Designing a nanobody against the RelE toxin of Bifidobacterium eulemuris

The starting design is a 113-residue nanobody, modelled against a helical face and a neighbouring strand of the addiction module toxin RelE from Bifidobacterium eulemuris. Every structure and effect described here is computed, and none comes from a binding measurement.

Target sequence: MVEVRFTPEFSADLARLSRWRVDYAREVRDVVADFLATDGCVPDSYGPHVLNKPGGCYNGCVEFHMGDDDVLVLYWRGRGFVRMVRICSHAELSACRFGVEWPRGDSANK

Starting nanobody: QVQLQESGGGLVQPGGSLRLSCAASGTISIIDLMGWYRQAPGKERELVASITRGGKANYAESVEGRFTISRDNVKNTLYLQMNSLKPEDTAMYYCRDIFDDSWGQGTQVTVSS

Structure prediction before any mutation:
């Protein structure tokens, strides 16, 4: 058994994801419950890798993604636990800026 | 927000058994991961067992083989069957909806002769 811990940011991210795509939020919950809480890692089909970008936020976290859409999940692997850190888009991660609602479409007019 | 209420705690002798219940009330859509935690005096809360919506259970090493977690998704009730109880199992026991970060008030389990 691997203990799962949540940041307040992750909990807010999961809530905003659920407001946009409840199916993705359910899949995230399933991945956490069935894989992270059990094995402390996710299947290779989710494309997991360690963030290691110069100047990037959340370096050292494991990032994996949902399906074909731009939904990234970040977690930190500790000794005997995982900490869920964020759920975000690539644009948000690159900018290190995270909104209250899920970003929609490419860019806003303005 | 989901409200959780534990019951079934009490005083029991070593080697005895107890069954804890956790009733969920309020509006819930899906509870994907539920758990039983315990907190002994002067210690942090620790996860002792968890169960997924599909019924997959996980246990801490200290309770594996002695405790059984189960759930009734129709009634939204979580159970913990505790067998072969030991003095070190003495703690306040809490149920939790792990993703919603909802906690019950706790039920005391005391194992002593």
């Amino acid at each position: 058994m691997v203990e799962v811990r949540f940041t307040p940011e992750f909990s807010a991210d999961l809530a905003r994801l659920s407001r946009w795509r409840v199916d993705y939020a359910r899949e995230v919950r399933d991945v956490v419950a069935d894989f992270l809480a059990t094995d402390g890692c996710v299947p290779d089909s989710y494309g997991p890798h360690v963030l290691n970008k110069p100047g990037g936020c959340y370096n050292g976290c494991v990032e994996f993604h949902m399906g074909d859409d731009d939904v990234l999940v970040l977690y930190w692997r500790g000794r005997g636990f995982v900490r869920m850190v964020r759920i975000c888009s690539h644009a948000e991660l690159s900018a290190c800026r995270f909104g209250v609602e899920w970003p929609r479409g490419d860019s806003a007019n303005k | 927000q989901v409200q959780l209420q534990e019951s079934g705690g009490g005083l029991v002798q070593p080697g005895g058994s107890l069954r804890l219940s956790c009733a969920a009330s309020g509006t819930i859509s899906i509870i994907d991961l539920m758990g039983w935690y315990r907190q002994a005096p002067g210690k942090e809360r620790e996860l002792v067992a968890s169960i997924t919506r599909g019924g997959k259970a996980n246990y801490a090493e200290s309770v594996e083989g002695r405790f059984t977690i189960s759930r009734d998704n129709v009634k939204n009730t979580l159970y913990l069957q505790m067998n072969s109880l030991k003095p070190e199992d003495t703690a306040m026991y809490y149920c939790r909806d792990i993703f919603d970060d909802s906690w019950g008030q706790g039920t005391q389990v005391t194992v002593s002769s």

Residues are numbered sequentially along each chain, not by an antibody scheme. In the nanobody's CDR1, Ile30 rests on target Arg26, Leu33 covers target Ala33, and Asp32 forms a salt bridge with target Arg29 while lying near the like-charged Asp30. In CDR2, Thr52 touches target Ala33 and Lys56 touches target Thr38. Asn58 and framework Leu47 meet the target's Met1. From CDR3, Ile98 and Phe99 lie against target Phe6, with Phe99 also reaching Arg29 and Val32.

Each step changes the nanobody and is compared with the reference, the best design so far.

Step 1. What happens when I98L swaps one isomer for another in CDR3? Result: The variant ranks worse. Ile98 lies against target Phe6, whereas leucine leaves the complex without a reliable placement. The two are similarly hydrophobic, so the position of the branch probably matters.

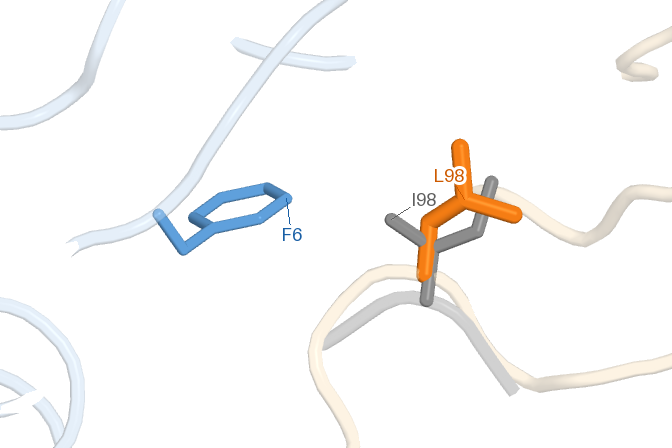
I98L beside target Phe6, with the old side chain gray, the new one orange and target residues blue. These views use one predicted model apiece and draw its polar contacts as dashes; some don't hold up in repeat predictions, and the text doesn't count them.

Step 2. What does a charge reversal in CDR1, D32R, do? Result: It is predicted to impair binding greatly. Asp32 pairs with target Arg29, and the variant cannot be positioned with confidence. Arginine might complement target Asp30, but it probably also confronts Arg29 with a like charge.

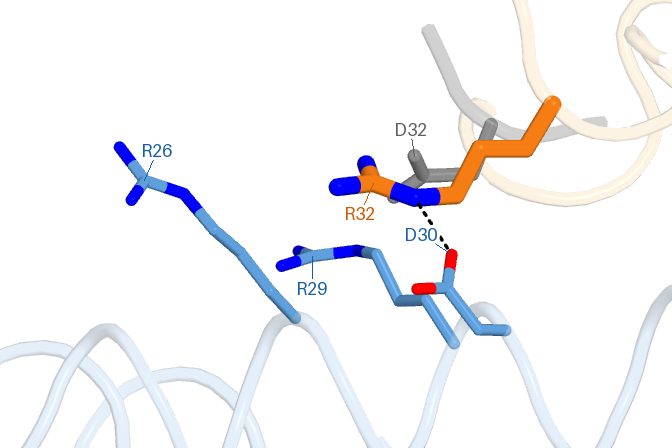
D32R with target Arg26, Arg29 and Asp30.

Step 3. How does F99Y, adding a hydroxyl in CDR3, fare? Result: It scores far below the reference. Phe99 nestles among target Phe6, Val32 and Arg29, while the tyrosine variant has no dependable binding geometry. This largely nonpolar site may lack room or a partner for the hydroxyl.

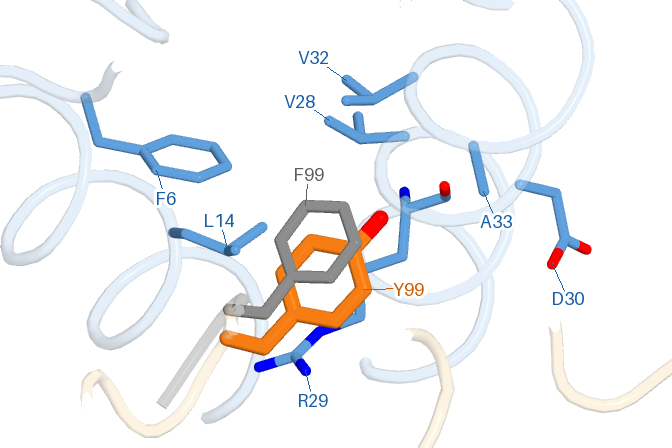
F99Y laid onto the earlier design's pose, with target Phe6, Leu14, Val28, Arg29, Asp30, Val32 and Ala33.

Step 4. What follows when G54R puts a long, charged side chain into CDR2? Result: The design ranks far better and becomes the reference. Gly54 has no consistent contact, but Arg54 forms salt bridges with target Asp30 and Asp34. Nanobody Asn58 also gains a hydrogen bond to target Thr38. Opposite charges suit each other, though this comparison cannot separate their effect from that of replacing a flexible glycine.

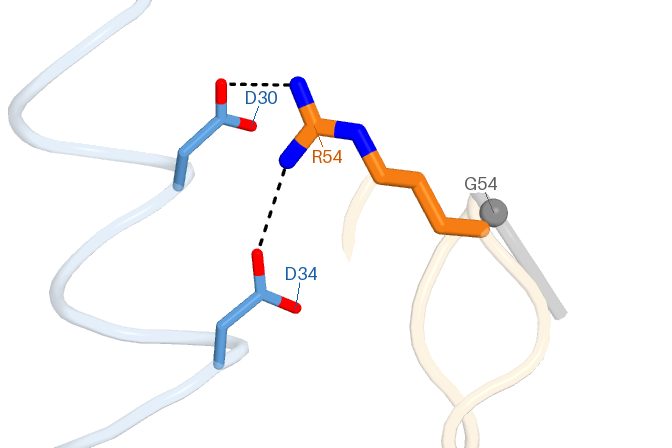
G54R with target Asp30 and Asp34.

Step 5. How does the smaller, more polar residue of L33T perform in CDR1? Result: Binding is predicted to be much weaker. Leu33 covers target Ala33, and with threonine the docking becomes uncertain. An alanine offers a low, nonpolar surface, which threonine probably covers poorly.

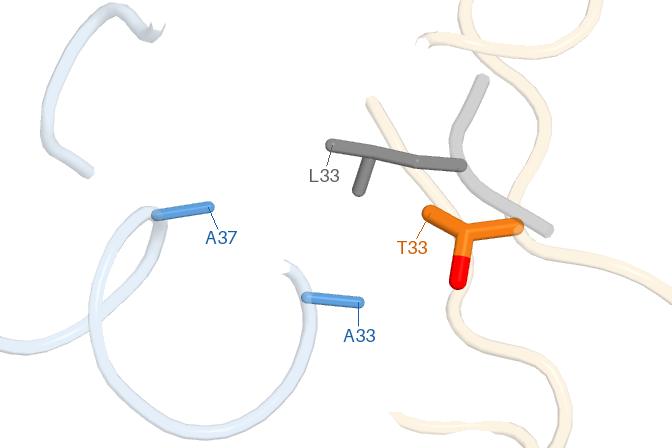
L33T with target Ala33 and Ala37.

Step 6. What is the effect of R53N, which removes a charge from CDR2? Result: The variant scores below the reference. Arg53 forms a salt bridge with target Asp30, despite sitting near target Arg26, while Asn53 makes no lasting contact. The attraction apparently outweighs the nearby repulsion.

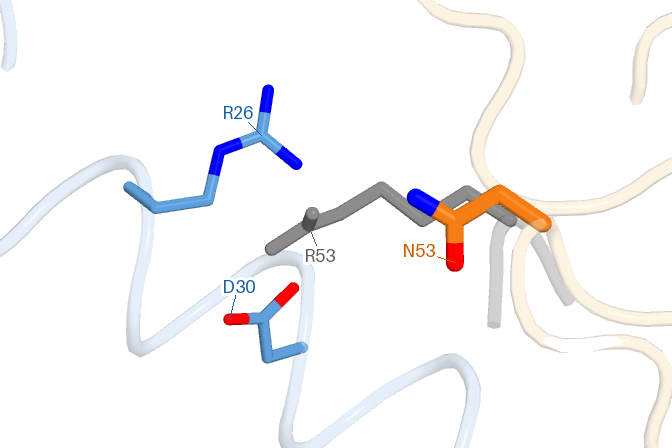
R53N with target Arg26 and Asp30.

Step 7. What about a larger ring system in CDR3, through F99W? Result: This ranks far worse. In the current reference, Phe99 touches target Leu14 as well as Phe6, Arg29 and Val32, but tryptophan yields no trustworthy arrangement. Together with tyrosine, this suggests a pocket closely fitted to phenylalanine.

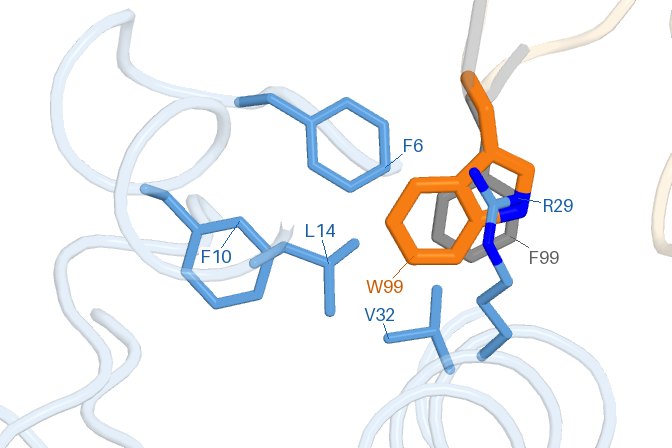
F99W with target Phe6, Phe10, Leu14, Arg29 and Val32.

Step 8. How does R54N, a neutral amide in place of the new arginine, compare? Result: It ranks about level, and Arg54 stays. The salt bridges from position 54 to target Asp30 and Asp34 disappear, as does the one from nanobody Arg53 to Asp30. The contacts do not explain this tie. It suggests that the gain in step 4 owes something to replacing glycine, perhaps by steadying the loop.

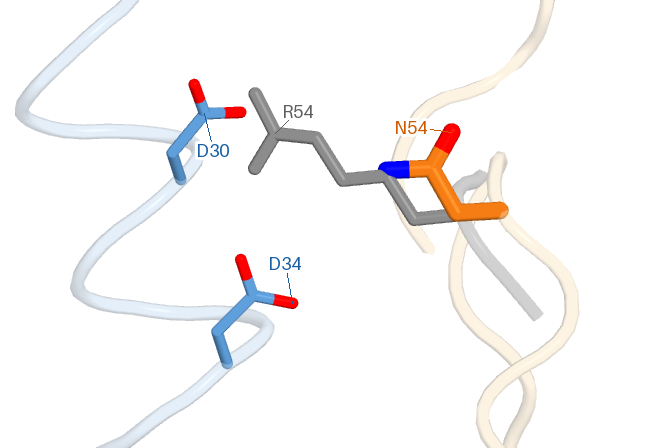
R54N with target Asp30 and Asp34.

Step 9. What does I98L do now that the reference carries Arg54? Result: It scores far below that reference. Where isoleucine sits against target Phe6, leucine only grazes Phe6 and Val4, and nanobody Asn58 loses its hydrogen bond to target Thr38. Both backgrounds point to isoleucine's shape fitting this strand better.

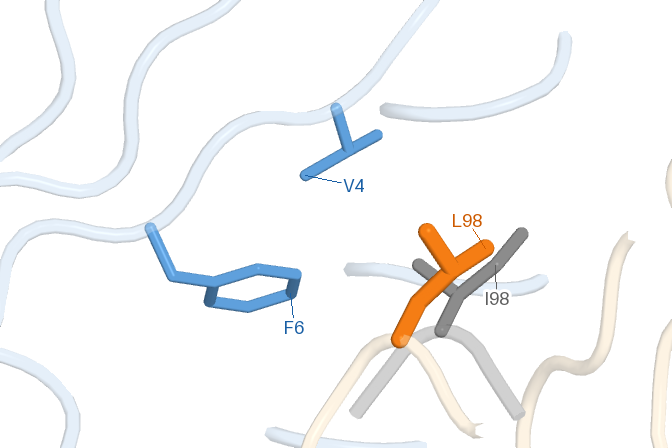
I98L with target Val4 and Phe6.

Step 10. What if D32L makes this CDR1 position hydrophobic? Result: The variant is predicted to bind far more weakly. Asp32 both leans on target Arg29 and pairs with its charge, and with leucine the model settles on no convincing complex. Removing the like charge beside target Asp30 apparently cannot repay the lost salt bridge.

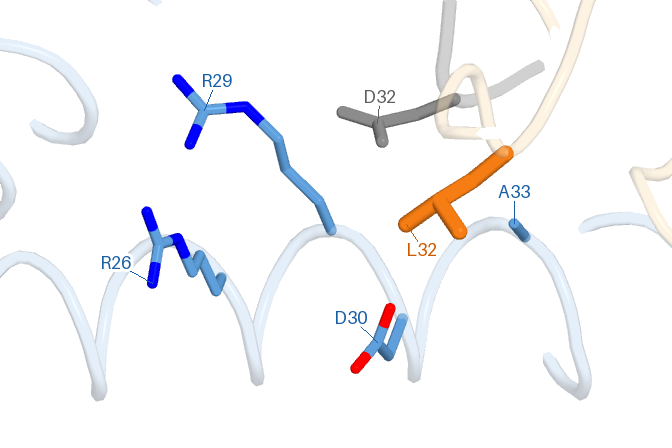
D32L with target Arg26, Arg29, Asp30 and Ala33.

Step 11. How does K56R, exchanging one basic residue for another in CDR2, turn out? Result: The design ranks worse. Both side chains touch target Thr38, and both residues hydrogen-bond to the backbone of target Asp34. These unchanged contacts leave the decline unexplained.

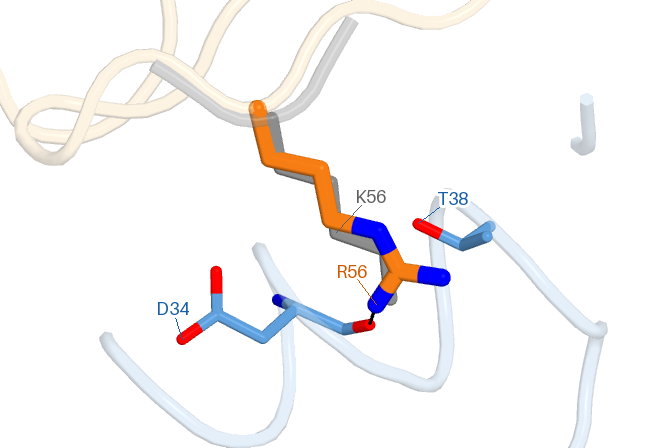
K56R with target Asp34 and Thr38.

Step 12. What comes of lengthening a CDR2 amide with N58Q? Result: The change is predicted to impair binding. Gln58 still touches target Met1 and Thr38 but lacks asparagine's hydrogen bond to Thr38. The extra methylene probably carries the amide out of register.

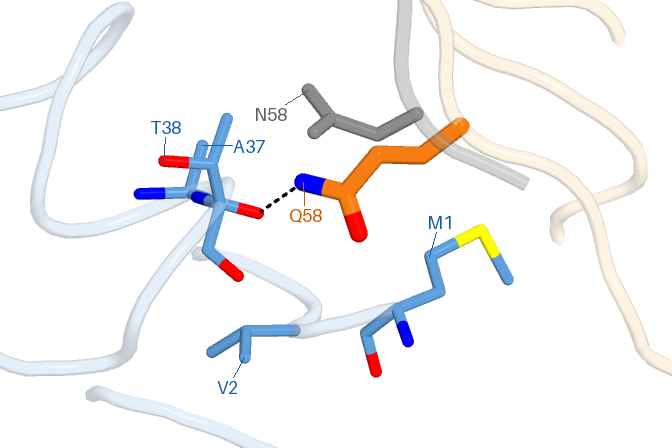
N58Q with target Met1, Val2, Ala37 and Thr38.

Step 13. What does trimming a methyl group from CDR2, with T52S, do? Result: The variant scores above the reference and replaces it, keeping Arg54. Thr52 rests against target Ala33 and Asp34, while Ser52 keeps the Ala33 contact and hydrogen-bonds to Asp34. Without the methyl, the hydroxyl may be freer to face its partner.

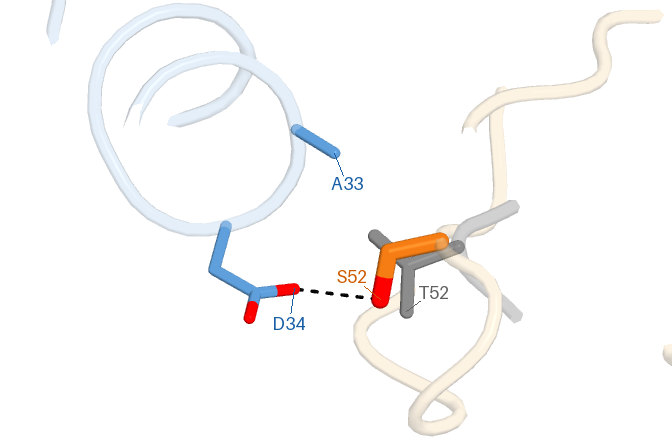
T52S with target Ala33 and Asp34.

Step 14. How does L33Q, a longer polar residue in CDR1, behave? Result: It ranks far worse. Leu33 lies over target Ala33, and no secure placement emerges with glutamine. Since both a short and a long polar replacement fare badly, hydrophobic coverage is the likely requirement.

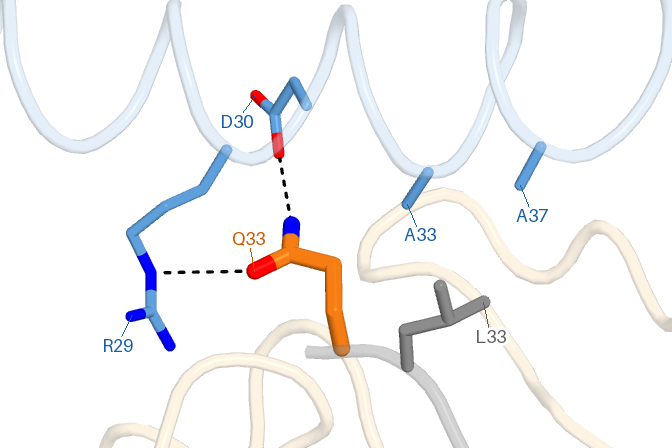
L33Q with target Arg29, Asp30, Ala33 and Ala37.

Step 15. Does the kind of positive group matter, as R54K asks of CDR2? Result: Predicted binding is essentially unchanged, so Arg54 remains. In this reference, arginine rests on target Asp30 and forms a salt bridge with Asp34, whereas lysine pairs with Asp30. As with asparagine, no particular salt bridge seems necessary here.

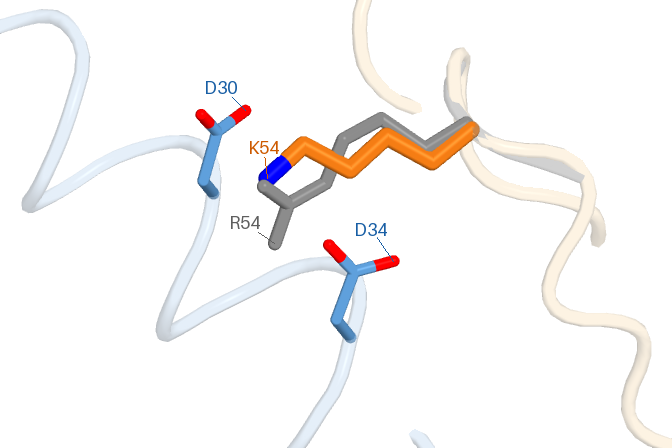
R54K with target Asp30 and Asp34.

Step 16. What happens when R53G removes a CDR2 side chain altogether? Result: The design scores far below the reference. Arg53 lies along target Arg26 and pairs with Asp30, and glycine maintains neither contact. Nanobody Asp32 shifts away from target Asp30 and stops leaning on Arg29, while Ser52 loses touch with target Ala33. Lys56 regains a hydrogen bond to the target's Asp34 backbone, which evidently does not compensate. Added loop flexibility may explain why glycine costs more than asparagine.

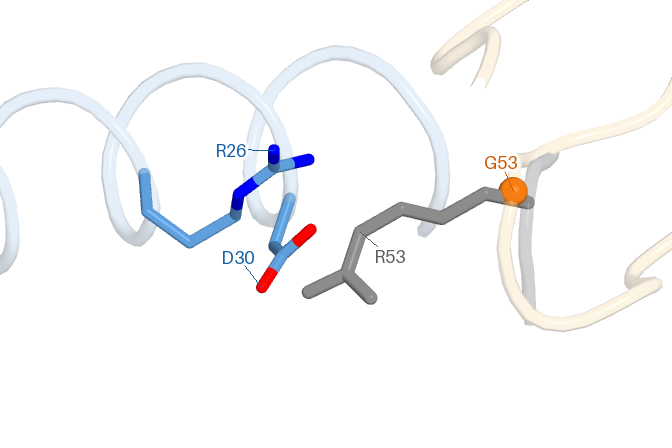
R53G with target Arg26 and Asp30.

Step 17. What does lysine do in CDR1, through D32K? Result: A large loss of binding is predicted. Asp32 now forms salt bridges with both target Arg26 and Arg29, and the lysine variant's position is unresolved. The arginine, leucine and lysine results all suggest that this site needs its negative charge.

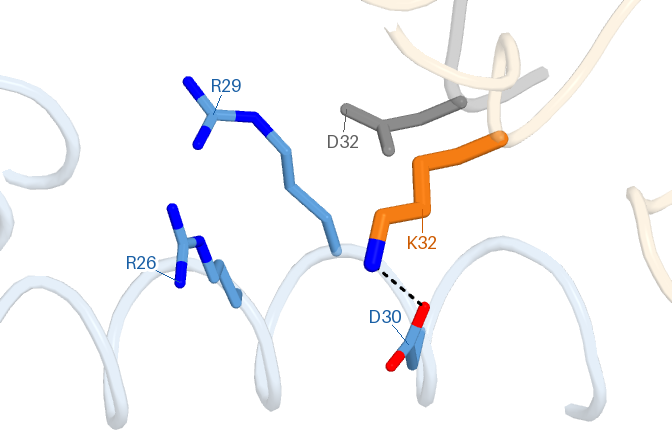
D32K with target Arg26, Arg29 and Asp30.

Step 18. What is the effect of Y59F, which removes a hydroxyl from CDR2? Result: The two designs rank about equally, and Tyr59 is kept. Either ring only brushes target Met1, so the hydroxyl probably contributes little. Nanobody Asp32 loses its salt bridge to target Arg26 without an evident cost.

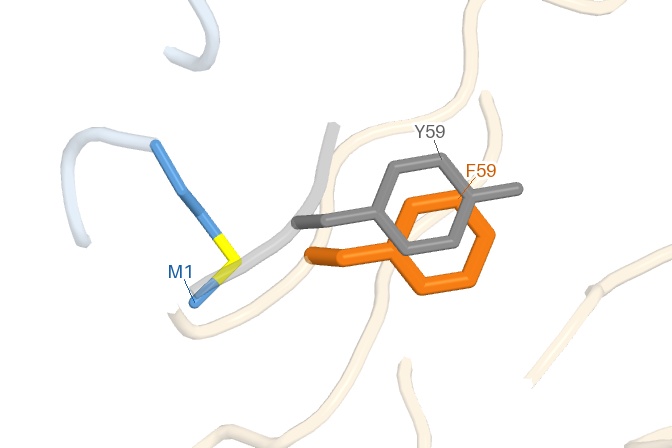
Y59F with target Met1.

The best design overall carries T52S/G54R. It ranks far better than the start, and its interface is predicted with confidence.

Final nanobody: QVQLQESGGGLVQPGGSLRLSCAASGTISIIDLMGWYRQAPGKERELVASISRRGKANYAESVEGRFTISRDNVKNTLYLQMNSLKPEDTAMYYCRDIFDDSWGQGTQVTVSS

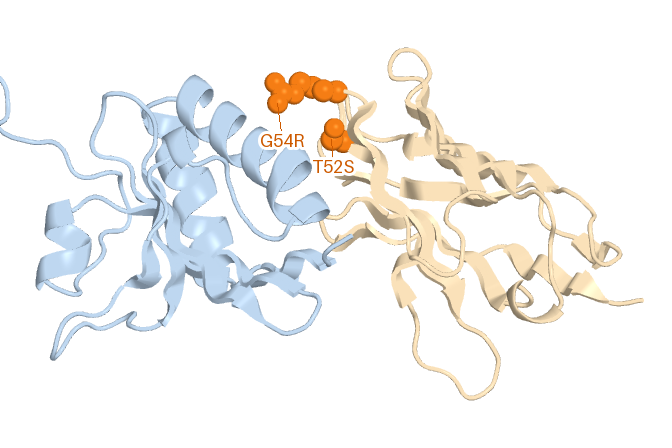
The final complex, with the target pale blue, the nanobody pale orange and the side chains changed by T52S/G54R as orange spheres.

What does this target want from a binder? The predictions favor closely fitted hydrophobic side chains: Phe99 among target Phe6, Leu14, Arg29 and Val32, Ile98 against target Phe6, and Leu33 over target Ala33. Around these, they favor matched charges, with nanobody Asp32 facing target Arg29 and Arg26, and nanobody Arg53 reaching target Asp30. Short polar residues suit the hydrogen-bonding sites, Ser52 for target Asp34 and Asn58 for target Thr38, and lysine is preferred to arginine at nanobody position 56.

Nanobody position 54 is predicted to do better with a side chain than with glycine, but arginine, lysine and asparagine serve about equally, and position 59 accepts either ring tested. The predictions argue against larger rings at 99, leucine at 98, polar residues at 33, a longer amide at 58, and giving up the charge at 32 or 53.